A phenylalanine close to the N-terminus marks one end of a largely helical site on the target, an ArnR1-like winged helix-turn-helix domain-containing protein from Candidatus Bathyarchaeota archaeon. The binder is a 94-residue minibinder. Every complex here is a computer model, and every binding outcome is a prediction drawn from it.

Target: MAFERKFQLVKAVLLKLEKKPMRWTPLLKAMIQECGSPPRLYYTLKFLEKNGFAEKILIKDKPHWNITPKGRELLKALLFDAKN

Starting design: SARKTLHEFRRAAIKELVGKQARRLGDPKYARLNAAVHKALNEVDMTSAQFARLIALIDAVFEDPKNNAEPLRQLLEFIAELLRNRTPLAAASQ

Predicted complex (target, then binder):
């Protein structure tokens, strides 16, 4: 299910970013088994950015993907919803 | 709140999923379907299982648009059941 996988990928991406901001290449390496392709990860990140769940920030002048406070709220809801 | 944020996420995801497909296909029945799905999203506080089933039925409808009468019927019936048996989302959140 293409769309069901997209929703599962959102949770997985937010779990990685919860730990620390990540540059693209380390994030892709961490996610390749779940996302299956670089474009799927990229468009998931753009969806998260568009809706305020993720952002790009500069750390030592290098762009990193980062979870936002709203993204942490979404992640909490997704983890609770899975248990119940 | 986390529950409000979850509903925002679900609406945004479905807008991408159904809205794009309905516009692409152009048949008025898909515009009506999109409206029915969003009515359920706005009025029903869906469980995880209910949302997952909604997504699975939507996927089935758009998997083969030329032969989707049964998935479409099942989806519309499911939406009607959600609305009949709903815990009012708008009343709970206001």
């Amino acid at each position: 299910m293409a769309f069901e996988r997209k929703f599962q990928l959102v949770k997985a991406v937010l779990l990685k970013l919860e730990k620390k901001p990540m540059r693209w290449t380390p994030l892709l390496k961490a996610m390749i088994q779940e996302c299956g392709s670089p474009p799927r990860l990229y468009y998931t990140l753009k969806f998260l950015e568009k809706n305020g769940f993720a952002e790009k920030i500069l750390i030592k002048d290098k762009p990193h993907w980062n979870i936002t406070p709203k993204g942490r709220e979404l992640l909490k809801a997704l983890l609770f919803d899975a248990k119940n | 709140s986390a529950r409000k944020t979850l509903h925002e996420f679900r609406r945004a995801a479905i807008k991408e999923l159904v809205g794009k497909q309905a516009r692409r296909l152009g048949d008025p029945k898909y515009a009506r379907l999109n409206a029915a799905v969003h009515k359920a999203l706005n009025e029903v506080d869906m469980t995880s299982a209910q949302f997952a089933r909604l997504i699975a039925l939507i996927d089935a409808v758009f998997e083969d648009p030329k032969n989707n009468a049964e998935p479409l019927r099942q989806l519309l019936e499911f939406i009607a059941e959600l609305l009949r048996n709903r815990t009012p989302l708008a009343a709970a959140s206001q």

The binder's first helix lies across target Phe7, Phe47, Leu74 and Ala77, while its third helix reaches target Met1 and Phe3. Each candidate edits the working design, the best so far, and is compared with it.

## Candidate 1

What does Glu8→Arg do in the first helix?

Result: It is predicted to be tolerated, with no clear gain. The salt bridge to target Lys70 disappears and arginine finds no stable partner, so that bridge appears dispensable. Glu8 stays.

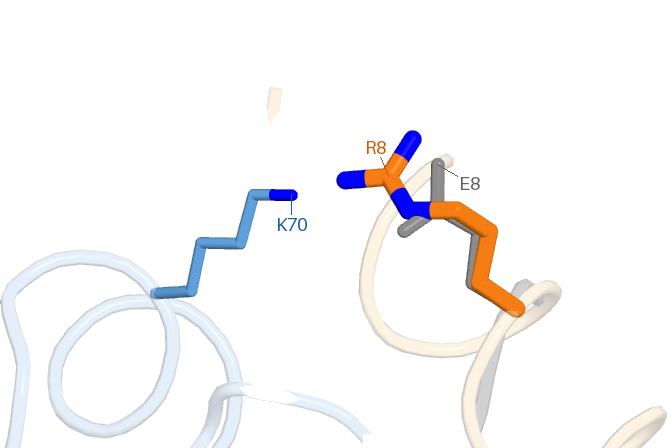
Glu8→Arg beside target Lys70, with the old side chain gray, the new one orange and target residues blue. Each close-up shows one of several predicted models, with close polar atoms joined by dashes; a bond that most other predictions lack is treated as absent in the text.

## Candidate 2

How does Ala2→Tyr fare near the binder's N-terminus?

Result: The prediction is level. Tyrosine keeps alanine's contact with target Ala77 and adds target Glu73, but the extra surface brings no evident benefit. The edit is dropped.

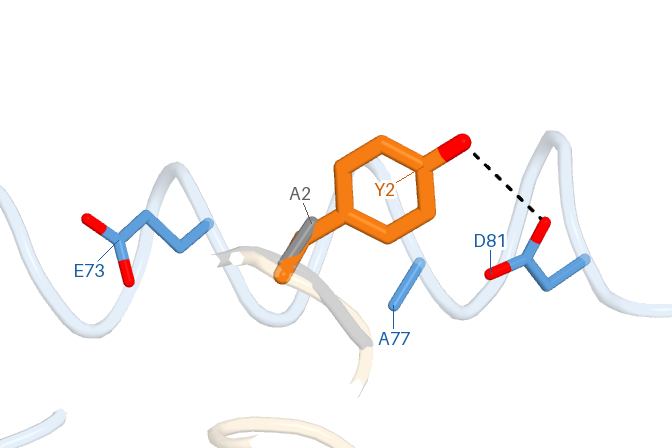
Ala2→Tyr with target Glu73, Ala77 and Asp81.

## Candidate 3

What follows from Ala12→Phe, midway along the first helix?

Result: It underperforms in silico. Alanine rests against target Phe47, and the ring additionally reaches target Asn51 and Phe53. More contact need not mean a better fit, and the bulk may disturb how the helix sits.

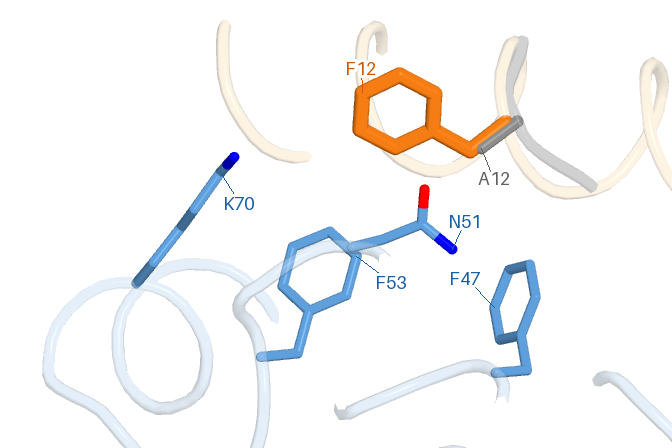
Ala12→Phe with target Phe47, Asn51 and Phe53.

## Candidate 4

How does Ala13→His/Leu17→Phe compare?

Result: The pair comes out behind in the prediction. Binder position 13 trades target Phe7 and Phe47 for Phe3 and Lys6, while position 17 adds target Met1 to Phe3. The third helix also loses its packing against target Phe7. Neither edit can be blamed individually.

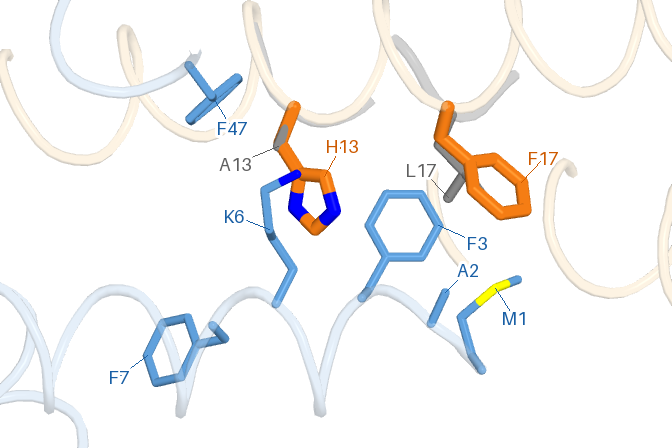
Ala13→His/Leu17→Phe with target Met1, Phe3, Lys6, Phe7 and Phe47.

## Candidate 5

What happens with Ala12→Gly?

Result: The edit is predicted to be damaging. Without a methyl group, the position only grazes target Phe47 and Asn51, and glycine also tends to destabilize helices. Alanine may suit this spot by supplying packing without bulk.

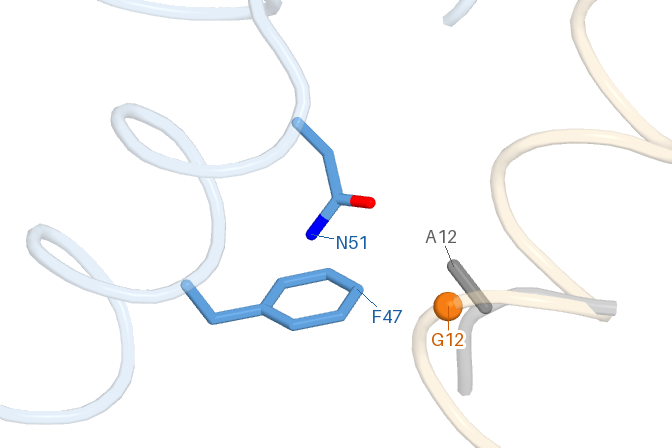
Ala12→Gly with target Phe47 and Asn51.

## Candidate 6

Where does Ala12→Met/Glu16→Asp leave the design?

Result: It falls behind in the prediction. Both original residues touch target Phe47, whereas methionine lies against target Asn51 and aspartate has no lasting contact. Losing Phe47 at both positions may explain the decline.

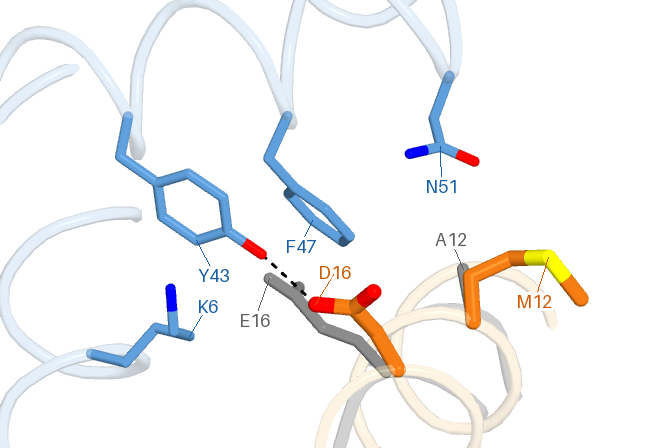
Ala12→Met/Glu16→Asp with target Lys6, Phe47 and Asn51.

## Candidate 7

What is the effect of Ala2→Pro/Leu6→Tyr?

Result: It underperforms by a wide margin in silico. Both positions still touch target Ala77, and tyrosine adds target Phe7 and Leu78. However, the binder shifts, and its Arg3 and Arg10 lose their salt bridges to target Asp81. The ring may force that movement, though proline could contribute.

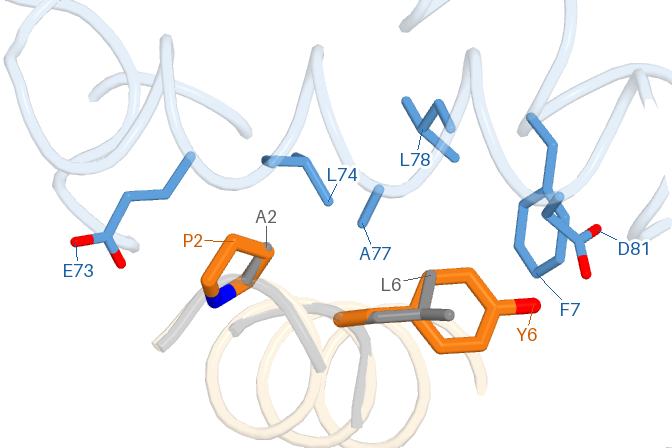
Leu6→Tyr/Ala2→Pro with target Phe7, Leu74, Ala77, Leu78 and Asp81.

## Candidate 8

What does Ala52→Asp/Asp59→Glu do in the third helix?

Result: The pair outperforms in silico and becomes the working design. Position 52 has no consistent target contact before or after. Glu59 keeps the packing against target Met1 and Phe3, and its longer side chain gains a hydrogen bond to the Phe3 backbone. That bond may help, but the edits are not separated. The salt bridges to target Asp81 vanish, so they seem inessential.

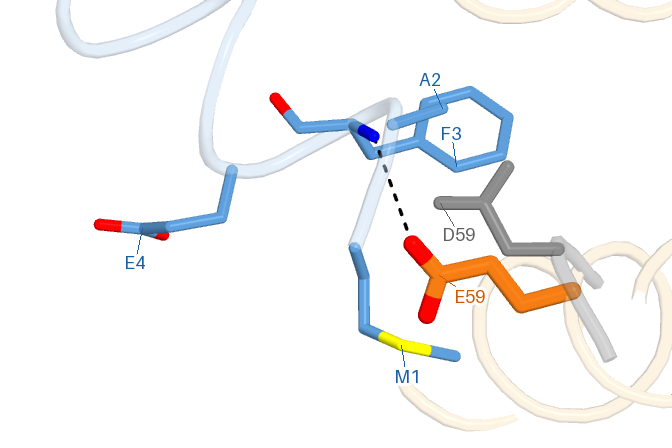
Asp59→Glu with target Met1, Ala2, Phe3 and Glu4.

## Candidate 9

How does Leu6→Thr fare?

Result: It is predicted to be damaging. Leucine sits against target Ala77, while the shorter, more polar threonine only brushes target Leu74 and Ala77. This nonpolar patch probably needs more coverage.

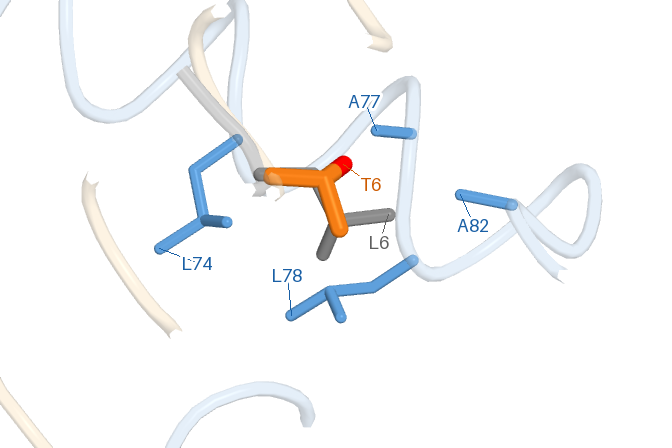
Leu6→Thr with target Leu74, Ala77 and Leu78.

## Candidate 10

What comes of Phe9→Ile/Ile55→His, one edit in each contacting helix?

Result: The pair comes out far behind in the prediction. Phe9 nestles among target Phe7, Val10, Phe47, Phe53 and Leu74, and isoleucine loses Phe7 and Val10. His55 keeps target Phe3 but exchanges Phe7 for Ala2. Binder Thr5 also loses its hydrogen bond to target Glu73. An underfilled hydrophobic pocket is a plausible cause, though histidine may share the blame.

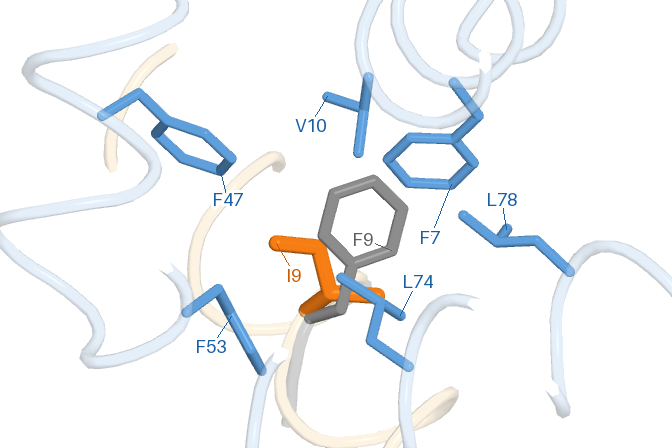
Phe9→Ile with target Phe7, Val10, Phe47, Phe53 and Leu74.

## Candidate 11

What about Leu6→Val?

Result: Valine underperforms in silico. It still touches target Ala77, so the contacts explain little. Like threonine, it is shorter than leucine and branched next to the backbone, which helices generally favor less. Leu6 stays.

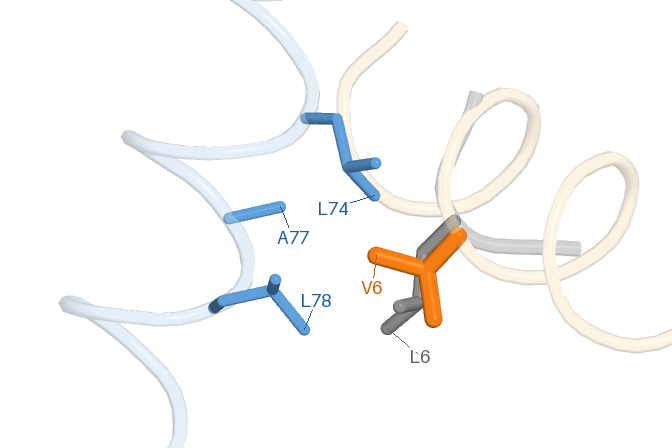
Leu6→Val with target Leu74, Ala77 and Leu78.

## Candidate 12

How does Ala2→Ser/Glu59→Asp compare?

Result: The pair is predicted to be tolerated but is not kept. Serine makes only glancing contact with target Glu73 and Ala77, loosening alanine's hold on the latter. Asp59 still lies against target Met1 and Phe3 but loses the backbone hydrogen bond, casting doubt on that bond as the source of candidate 8's gain.

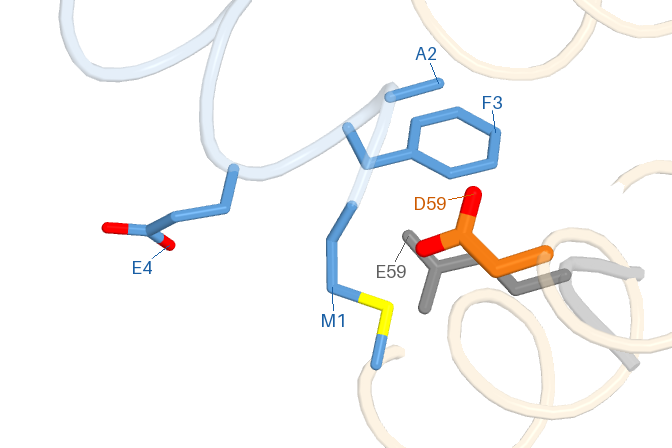
Glu59→Asp with target Met1, Ala2, Phe3 and Glu4.

## Candidate 13

What does Leu17→Tyr change?

Result: It comes out ahead in the prediction and joins the working design. Leucine touches target Phe3 and Lys6, whereas tyrosine touches Ala2 and Phe3. Binder Glu59 also gains a hydrogen bond to the target's Ala2 backbone. The ring may help seat the target's N-terminus. Phenylalanine here accompanied a decline, but was tested only alongside His13.

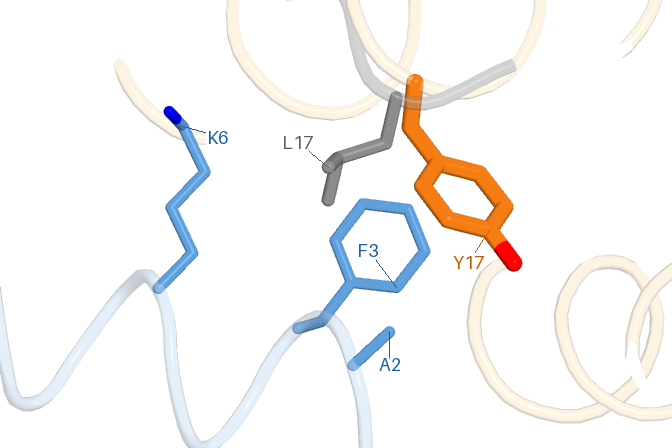
Leu17→Tyr with target Ala2, Phe3 and Lys6.

## Candidate 14

How does Glu16→Asp fare alone?

Result: The prediction is essentially unchanged, and Glu16 stays. Aspartate retains target Phe47 but loses the salt bridge that glutamate now makes with target Lys6. This points toward Met12 as the problem in candidate 6, although the working design has since changed.

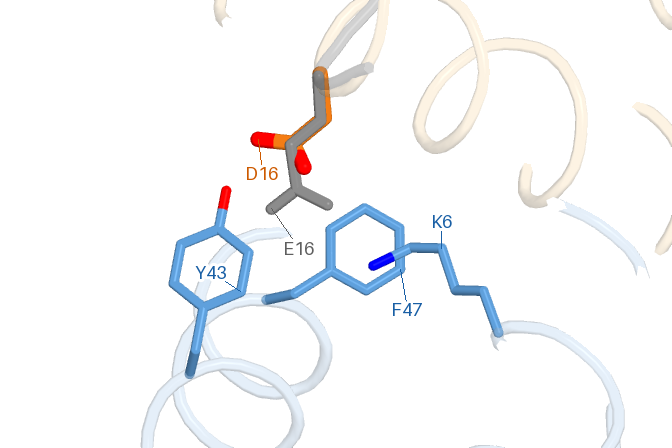
Glu16→Asp with target Lys6, Tyr43 and Phe47.

## Candidate 15

What follows from Glu59→Gly?

Result: Glycine underperforms in silico. It gives up the packing against target Met1 and Phe3, along with hydrogen bonds to the backbone of target Met1, Ala2 and Phe3. Since aspartate is tolerated in candidate 12, having a side chain here may matter more than any particular bond.

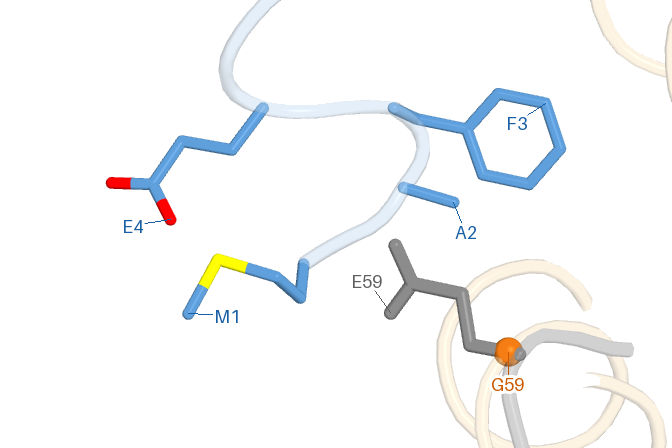
Glu59→Gly with target Met1, Ala2, Phe3 and Glu4.

## Candidate 16

What is the effect of Ile55→Glu?

Result: It is predicted to be advantageous and is kept. Both side chains lie against target Phe3 and Phe7, so the contacts do not explain the gain. Glutamate's methylene groups may preserve the packing while its charged tip reaches water.

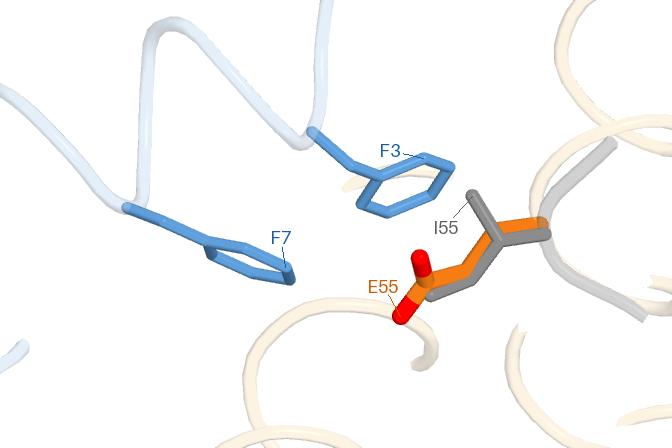
Ile55→Glu with target Phe3 and Phe7.

## What this target wants

The best design overall is candidate 16, which carries Leu17→Tyr/Ala52→Asp/Ile55→Glu/Asp59→Glu. It comes out far ahead of the start in the prediction, with a confidently modeled interface.

Final design: SARKTLHEFRRAAIKEYVGKQARRLGDPKYARLNAAVHKALNEVDMTSAQFDRLEALIEAVFEDPKNNAEPLRQLLEFIAELLRNRTPLAAASQ

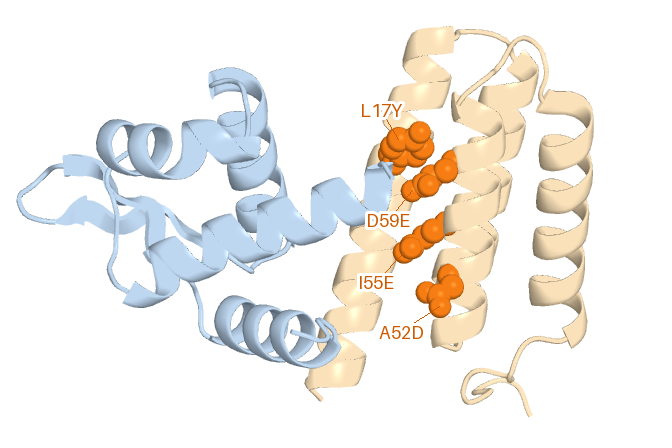
The final complex, with the target pale blue, the binder pale orange and side chains that differ from the start as orange spheres.

Along the binder's first helix, the predictions favor keeping Phe9 in the pocket lined by target Phe7, Val10, Phe47, Phe53 and Leu74, though it is never edited alone. Beside it, they favor a medium-sized hydrophobic Leu6 against target Ala77 and a small Ala12 against target Phe47. Binder Thr5 adds a hydrogen bond to target Glu73.

Around target Phe3, the predictions favor aromatic Tyr17, the long polar side chain of Glu55, and an acidic residue at binder position 59 near the target's N-terminal backbone. Binder Ile14 and Ile58 also pack against Phe3.

The salt bridges to target Lys6, Lys70 and Asp81 appear optional, and binder position 2 accepts some variety. The predictions disfavor short, branched residues at binder position 6, glycine or bulk at 12, and glycine at 59. They also disfavor the pairs His13/Phe17 and, much more strongly, Pro2/Tyr6 and Ile9/His55.